# Reshaping a nanobody against a bacterial DUF2158 domain-containing protein

The surface this nanobody covers has two parts: a helical stretch that mixes hydrophobic and charged side chains, and a largely polar strand. The binder's CDR1 and CDR2 face the helical stretch, while CDR3 reaches both.

Target: MANYKVGSVVRLRSGGPDMTIKSIIGKEKKMPFTLIDAAWKDKGLNDGDPICVWFEGNTSKEDGFSLDLLDLIK

Starting nanobody: QVQLQESGGGLVQAGGSLRLSCAASGSISGIVITGWYRQAPGKLRELVAAITRTGRAEYADSVKGRFTISRDNAKNTVYLQMNSLKAEDTAVYYCNALKRVRGRSYDYWGQGTQVTVSS

Folding the sequences together gives this model.
Amino acid sequence: MANYKVGSVVRLRSGGPDMTIKSIIGKEKKMPFTLIDAAWKDKGLNDGDPICVWFEGNTSKEDGFSLDLLDLIK
Amino acid sequence: QVQLQESGGGLVQAGGSLRLSCAASGSISGIVITGWYRQAPGKLRELVAAITRTGRAEYADSVKGRFTISRDNAKNTVYLQMNSLKAEDTAVYYCNALKRVRGRSYDYWGQGTQVTVSS
């Protein structure tokens, strides 16, 4: 059973770069986190899904992903 | 580029009401959160209320039950209905939009509109 937490390194099952979990939807119960999480849920994500960060060249990127799409790397 | 135009500020007596409007134009298709912040002299800017694209709203504790945020998607406009106004609501109110495009986030701000509540 995989233990996904802030700081975990994950990758899309289809491939691509390693990504670091920066936050988990629904973990923080205070504003502004509840608002930020609500915007991710508008995109179709759920409590427990991670927001991930990675680099494409020199540019940092962030996005949210369903856990179902991810493999835990470390 | 997103442009935000605020309107509806002014002078009002305590207990009165105002409705602020924030009309968004330009490249608006990535906006995920629109909201209102306020700043009184000598104080830090604080979040008042915000709403997501699908209508999920959050409020500061100090305004719950008195202020209502809403959106009209056809007009790309977000409203803040402010009822039961108090002197402590006096501030410049700023519209903010958070836009997400291709893994990047961008904040856009309006110029601000003054709300003054007299006793």

All structures and binding outcomes here come from computation, and none from experiment. Residues are numbered sequentially along each chain, without an antibody numbering scheme. Each round makes replacements in the working design, the best so far, and is judged against it.

## Round 1: Thr52→Lys

Problem: Binder Thr52 in CDR2 rests against target Ala38 and hydrogen-bonds to Asp42. What does lysine do here?

Solution: Computed binding goes down sharply, and no reliable pose emerges. Lysine could in principle pair with the aspartate, but it is probably too long for a spot so close to the helix.

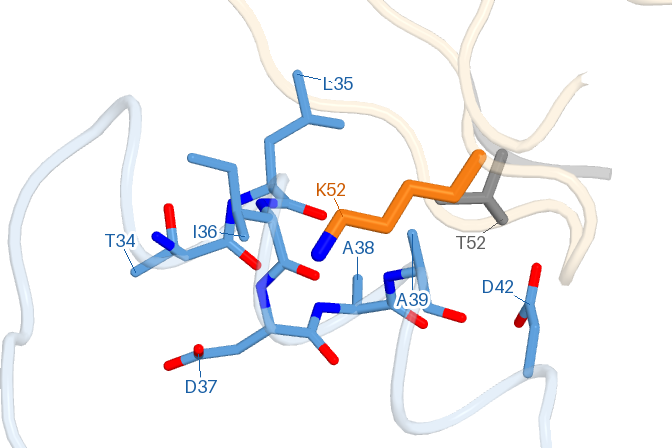
Thr52→Lys laid onto the earlier pose near target Ala38 and Asp42, with the old side chain gray, the new one orange and target residues blue. Here and below, any dashes link polar atoms that lie close in one sampled model; only those that persist from model to model count as bonds in the text.

## Round 2: Arg100→Glu

Problem: Binder Arg100 in CDR3 lies against target Trp40. How does reversing its charge play out?

Solution: The variant ranks worse, and its placement is uncertain. The shorter, acidic glutamate is likely a poorer cover for an aromatic ring.

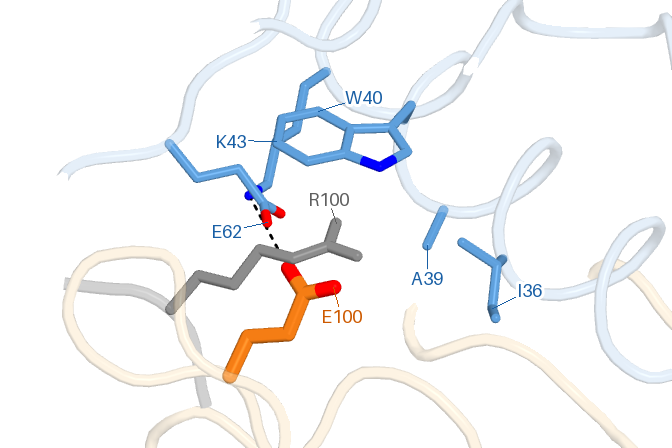
Arg100→Glu near target Trp40 and Lys43.

## Round 3: Thr52→His/Thr54→His

Problem: Both binder threonines hydrogen-bond to target Asp42, and Thr52 also touches Ala38. What happens with two histidines?

Solution: The predicted effect is negative, with no dependable pose. The rings may crowd the helix where small hydroxyl groups fit, though neither replacement can be blamed alone.

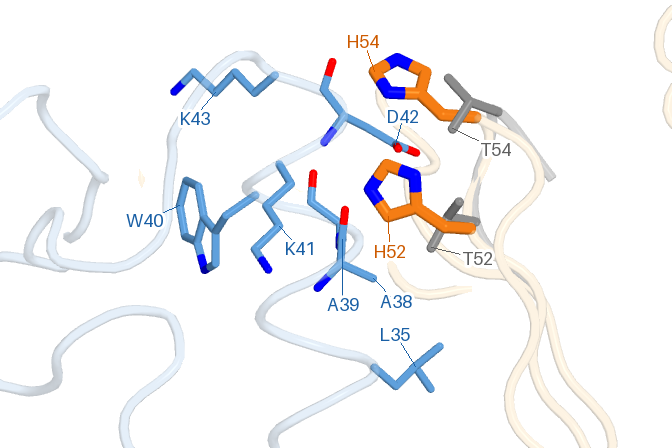
Thr52→His/Thr54→His laid onto the earlier pose, beside target Ala38 and Asp42.

## Round 4: Arg100→Trp

Problem: Binder Arg100 has target Trp40 as its one partner. How does tryptophan compare?

Solution: Computed binding goes up, and Trp100 enters the working design. It contacts target Ala39 and Lys43 as well as Trp40. Elsewhere, binder Glu58 reaches target Thr34, and binder Arg104 hydrogen-bonds to the backbone of target Ser60. The broad indole ring probably buries more of the nonpolar patch formed by alanine, tryptophan and the lysine's carbon chain.

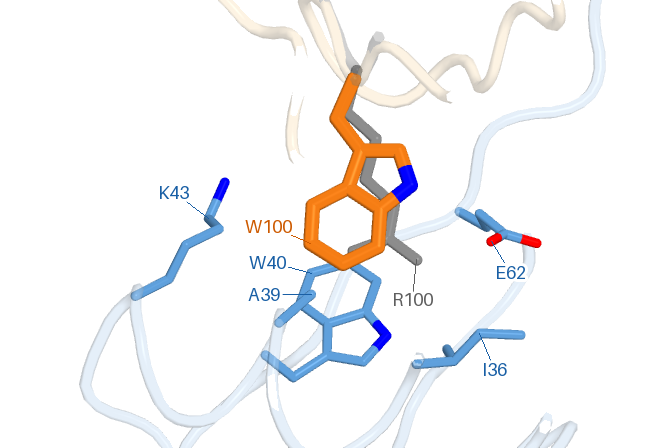
Arg100→Trp beside target Ala39, Trp40 and Lys43.

## Round 5: Gly103→Gln

Problem: Binder Gly103 in CDR3 forms a backbone-to-backbone hydrogen bond with target Glu62. What follows from giving it a glutamine side chain?

Solution: This design ranks better, so Gln103 is carried forward. The backbone bond survives, and the new residue lies against target Trp54, Lys61 and Asp63, hydrogen-bonding to the last. Binder Leu47 and Arg56 also pick up target Pro32 and Leu35, respectively. A neutral polar side chain seems to use strand surface that glycine leaves bare.

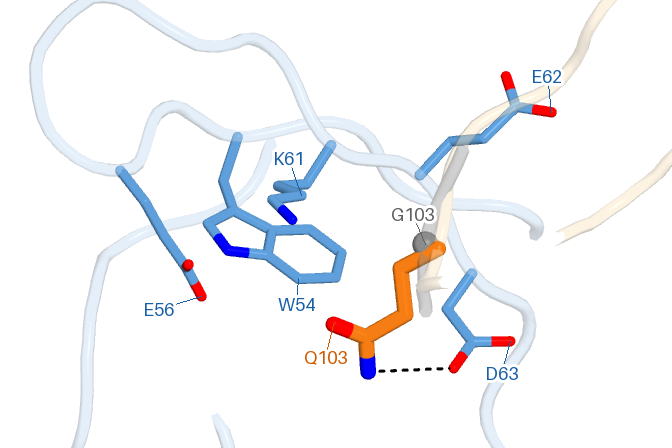
Gly103→Gln among target Trp54, Lys61, Glu62 and Asp63.

## Round 6: Tyr59→Met/Trp100→Phe

Problem: Binder Tyr59 only grazes target Met31, while binder Trp100 covers target Ala39, Trp40 and Lys43. How do methionine and phenylalanine fare?

Solution: The pair ranks worse. Met59 is just as peripheral, and Phe100 keeps Trp40 and Lys43 but lets go of Ala39. Binder Arg102 loses its backbone hydrogen bond to target Lys61, while binder Ser105 gains a bond to target Glu62. The smaller ring is a plausible cause, but it is not tested alone.

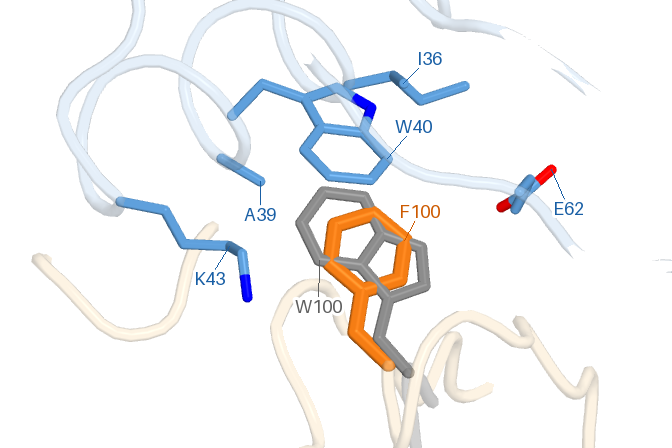
Trp100→Phe near target Ala39, Trp40 and Lys43.

## Round 7: Trp100→Val

Problem: Valine is also hydrophobic. What happens when it replaces binder Trp100 against target Ala39, Trp40 and Lys43?

Solution: The predicted effect is strongly negative, and the binder has no trustworthy placement. Hydrophobicity alone appears insufficient, since valine lacks the reach and flat face to span this patch.

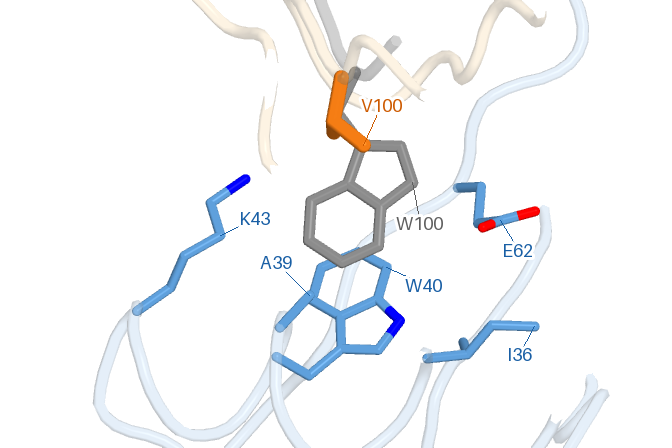
Trp100→Val near target Ala39, Trp40 and Lys43.

## Round 8: Gln103→Ser

Problem: Binder Gln103 touches target Trp54, Lys61 and Asp63, and hydrogen-bonds to Glu62 and Asp63. What changes with serine?

Solution: Computed binding is about the same, and Gln103 stays. Serine no longer nestles against Asp63, but it retains both hydrogen bonds and the Trp54 and Lys61 contacts. These shared interactions may matter more than glutamine's length.

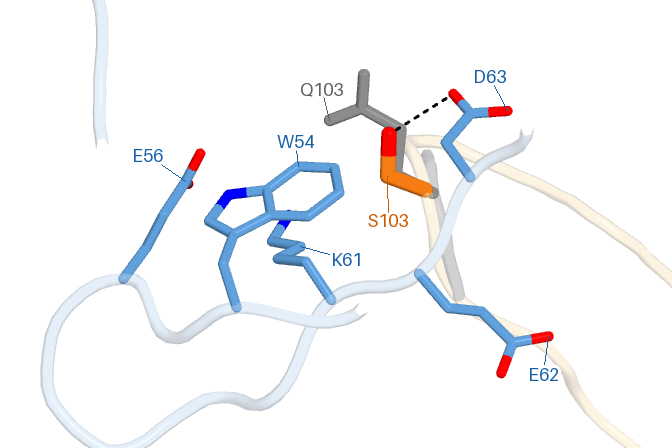
Gln103→Ser with target Trp54, Lys61, Glu62 and Asp63.

## Round 9: Glu58→Leu/Gln103→Tyr

Problem: Binder Glu58 lies along target Met31 and Leu35 and hydrogen-bonds to Thr34, while binder Gln103 bonds to target Glu62 and Asp63. What do leucine and tyrosine bring?

Solution: The design ranks far worse. Leu58 touches the same residues without the Thr34 bond, and Tyr103 spreads over the strand without the Asp63 bond. Binder Arg102 loses its bond too, although binder Thr52 gains one to target Asp42. Nonpolar contact may not repay the lost hydrogen bonds, but the two replacements cannot be separated.

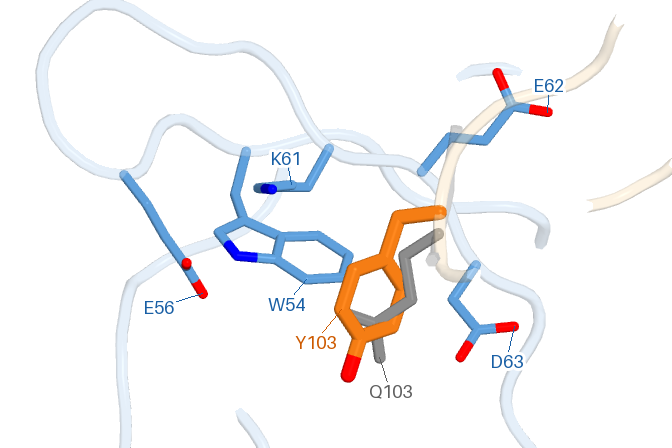
Gln103→Tyr against target Trp54, Lys61, Glu62 and Asp63.

## Round 10: Ser105→Leu

Problem: Binder Ser105 in CDR3 sits against target Glu62. What is the effect of leucine?

Solution: Computed binding falls steeply, and the pose cannot be settled. A bulky, greasy side chain probably suits the neighboring carboxylate poorly and may disturb the loop.

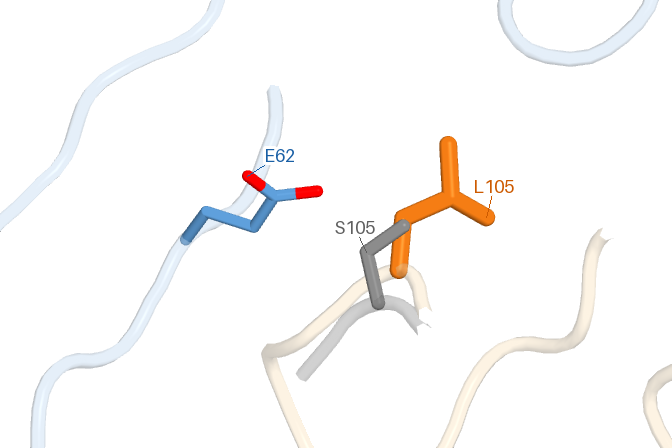
Ser105→Leu laid onto the earlier pose, next to target Glu62.

## Round 11: Ile33→Val/Trp100→Phe

Problem: Binder Ile33 in CDR1 contacts target Leu35, Ile36 and Ala39, and binder Trp100 covers target Ala39, Trp40 and Lys43. What comes of trimming both?

Solution: The predicted effect is large and negative. Val33 reaches only Leu35, while Phe100 keeps the tryptophan's partners. Binder Leu98 picks up target Ile36, but binder Arg102 and Gln103 lose their bonds to target Lys61 and Asp63. Thinner coverage of the helix may be responsible, with each replacement's share unknown.

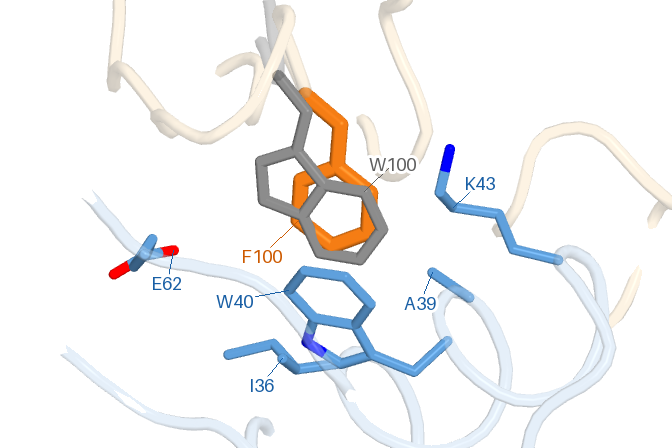
Trp100→Phe beside target Ile36, Ala39, Trp40 and Lys43.

## Round 12: Glu58→Thr

Problem: Binder Glu58 touches target Met31 and Leu35 and hydrogen-bonds to Thr34. How does a shorter polar residue do?

Solution: It ranks much worse. Thr58 keeps Met31 and Leu35 but makes no bond to Thr34. Binder Leu47 and Arg56 lose their hold on the helix, and binder Gln103 loses its bond to target Asp63. As leucine also lacks the Thr34 bond, this position seems to need both glutamate's reach and its polar tip.

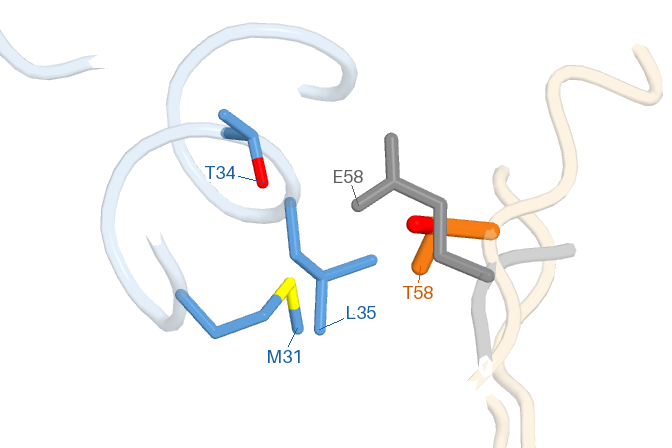
Glu58→Thr near target Met31, Thr34 and Leu35.

## Round 13: Ile51→Leu/Arg56→Leu

Problem: Binder Ile51 just brushes target Leu35, and binder Arg56 leans on it. What if both become leucine?

Solution: The ranking is essentially unchanged, and the working design stays. Leu51 has no lasting target contact, and Leu56 only skims target Leu35 and Ala38. These positions probably contribute little, unless the replacements offset each other.

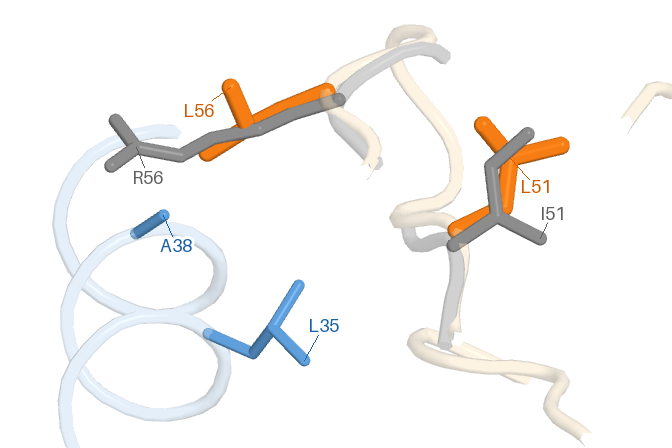
Ile51→Leu/Arg56→Leu near target Leu35 and Ala38.

## Round 14: Ser105→Asp

Problem: Binder Ser105 adjoins target Glu62. How does aspartate, polar and close in size, behave?

Solution: Computed binding goes down a long way. Asp105 makes no stable target contact, binder Arg102 loses its bond to target Lys61, and contacts along the helix rearrange. Repulsion from Glu62 is a likely reason. Together with the leucine result, this suggests a need for a small, uncharged residue.

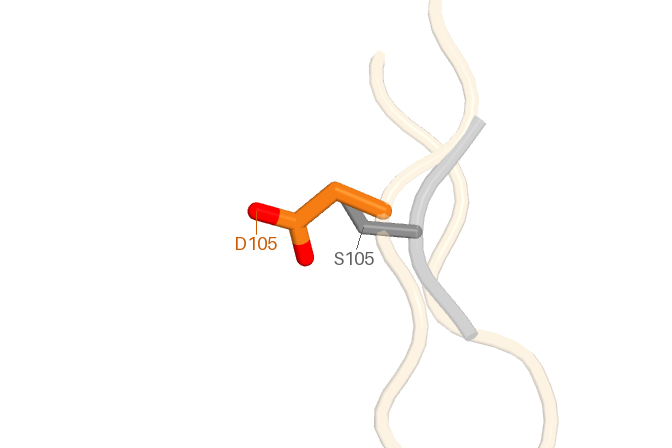
Ser105→Asp, with the old binder laid onto the new pose and no target residue near enough to draw.

## Round 15: Gln103→Arg/Arg104→Asn

Problem: Binder Gln103 engages target Trp54 and Lys61 through Asp63, and binder Arg104 rests on target Thr59. What happens when the positive charge moves back one position?

Solution: The variant ranks far worse and yields no credible pose. Arg103 might clash with target Lys61, or Asn104 might fall short of Thr59, but neither idea can be checked here.

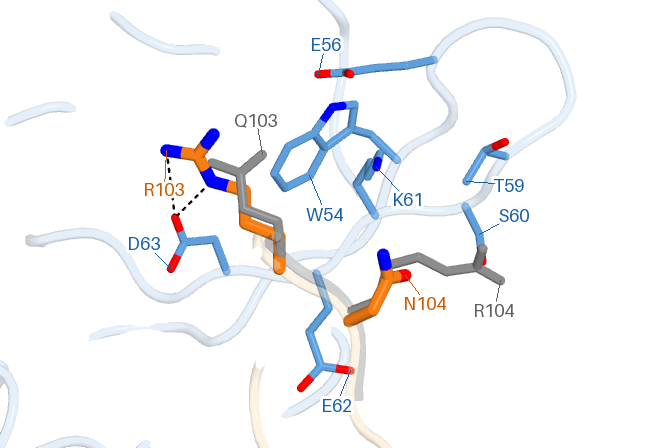
Gln103→Arg/Arg104→Asn near target Trp54, Thr59, Lys61 and Asp63.

## Round 16: Arg104→Gly

Problem: Binder Arg104 contacts target Thr59. What does removing its side chain do?

Solution: The predicted effect is heavily negative. Gly104 makes only faint contact with target Glu62. Binder Arg102 loses its bond to target Lys61, and binder Gln103 loses target Trp54 and its Asp63 bond. The arginine apparently helps hold its neighbors on the strand, whereas glycine may leave the loop too flexible.

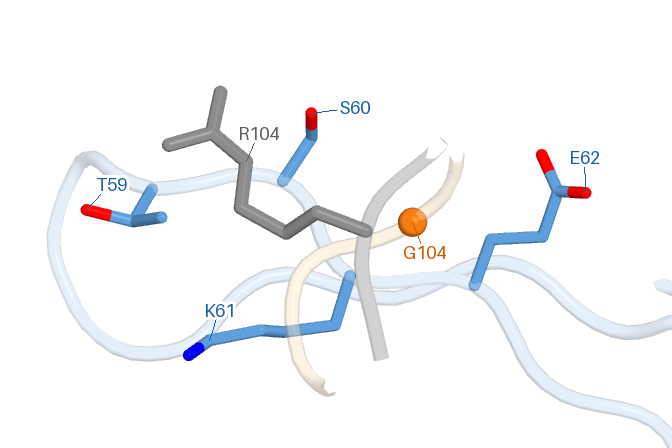
Arg104→Gly alongside target Thr59, Lys61 and Glu62.

## Round 17: Thr54→Ser/Tyr59→Met

Problem: Binder Thr54 presses against target Asp42 and hydrogen-bonds to it, while binder Tyr59 grazes target Met31. How do serine and methionine compare?

Solution: Computed binding goes up, and both replacements join the working design. Ser54 keeps the hydrogen bond with less surrounding contact, and Met59 remains marginal. The contacts do not explain the gain, and neither replacement can take sole credit.

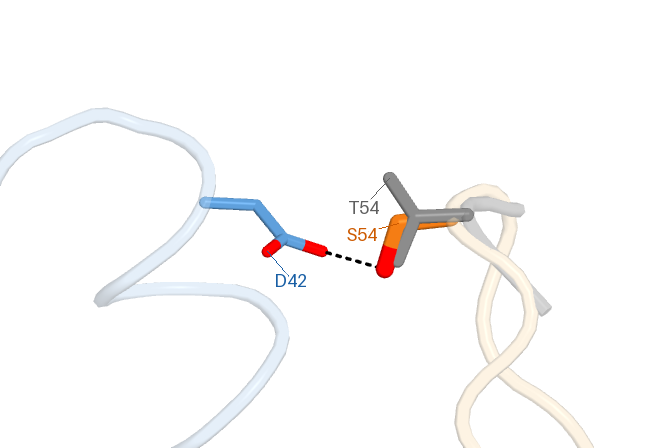
Thr54→Ser beside target Asp42.

## The final design

The best design carries Thr54→Ser/Tyr59→Met/Arg100→Trp/Gly103→Gln. It ranks far better than the starting nanobody, and its interface is predicted with confidence.

Final nanobody: QVQLQESGGGLVQAGGSLRLSCAASGSISGIVITGWYRQAPGKLRELVAAITRSGRAEMADSVKGRFTISRDNAKNTVYLQMNSLKAEDTAVYYCNALKWVRQRSYDYWGQGTQVTVSS

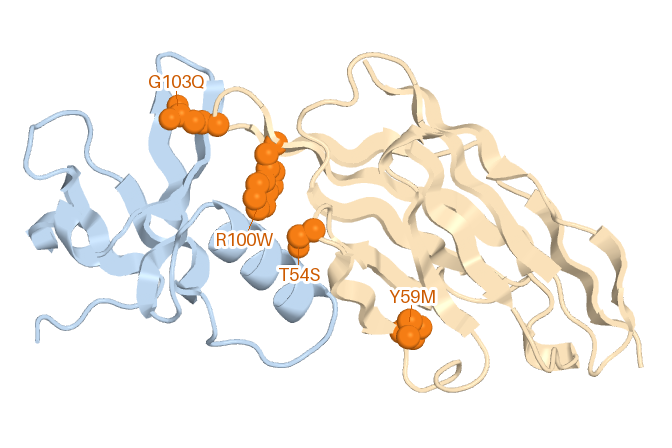
The whole final complex, with the target pale blue, the binder pale orange and the side chains that differ from the start as orange spheres.

## What this target wants from a binder

On the helical stretch, the predictions favor broad nonpolar coverage with polar bonds at its edges. Binder Trp100 spans target Ala39, Trp40 and Lys43, and binder Ile33 covers target Leu35, Ile36 and Ala39. At the edges, binder Glu58 bonds to target Thr34 and binder Ser54 to target Asp42. Small hydroxyl residues are preferred at binder positions 52 and 54, while positions 51, 56 and 59 appear more tolerant.

On the strand, the predictions favor a CDR3 that keeps its backbone bonds to target Lys61 and Glu62. That goes with glutamine or serine at binder position 103 to bond with target Asp63, arginine at 104 against target Thr59, and serine at 105.

The binder changes to avoid, by these predictions, are long or bulky residues at 52, small or acidic ones at 100, loss of the glutamate at 58, glycine at 104, and greasy or acidic side chains at 105.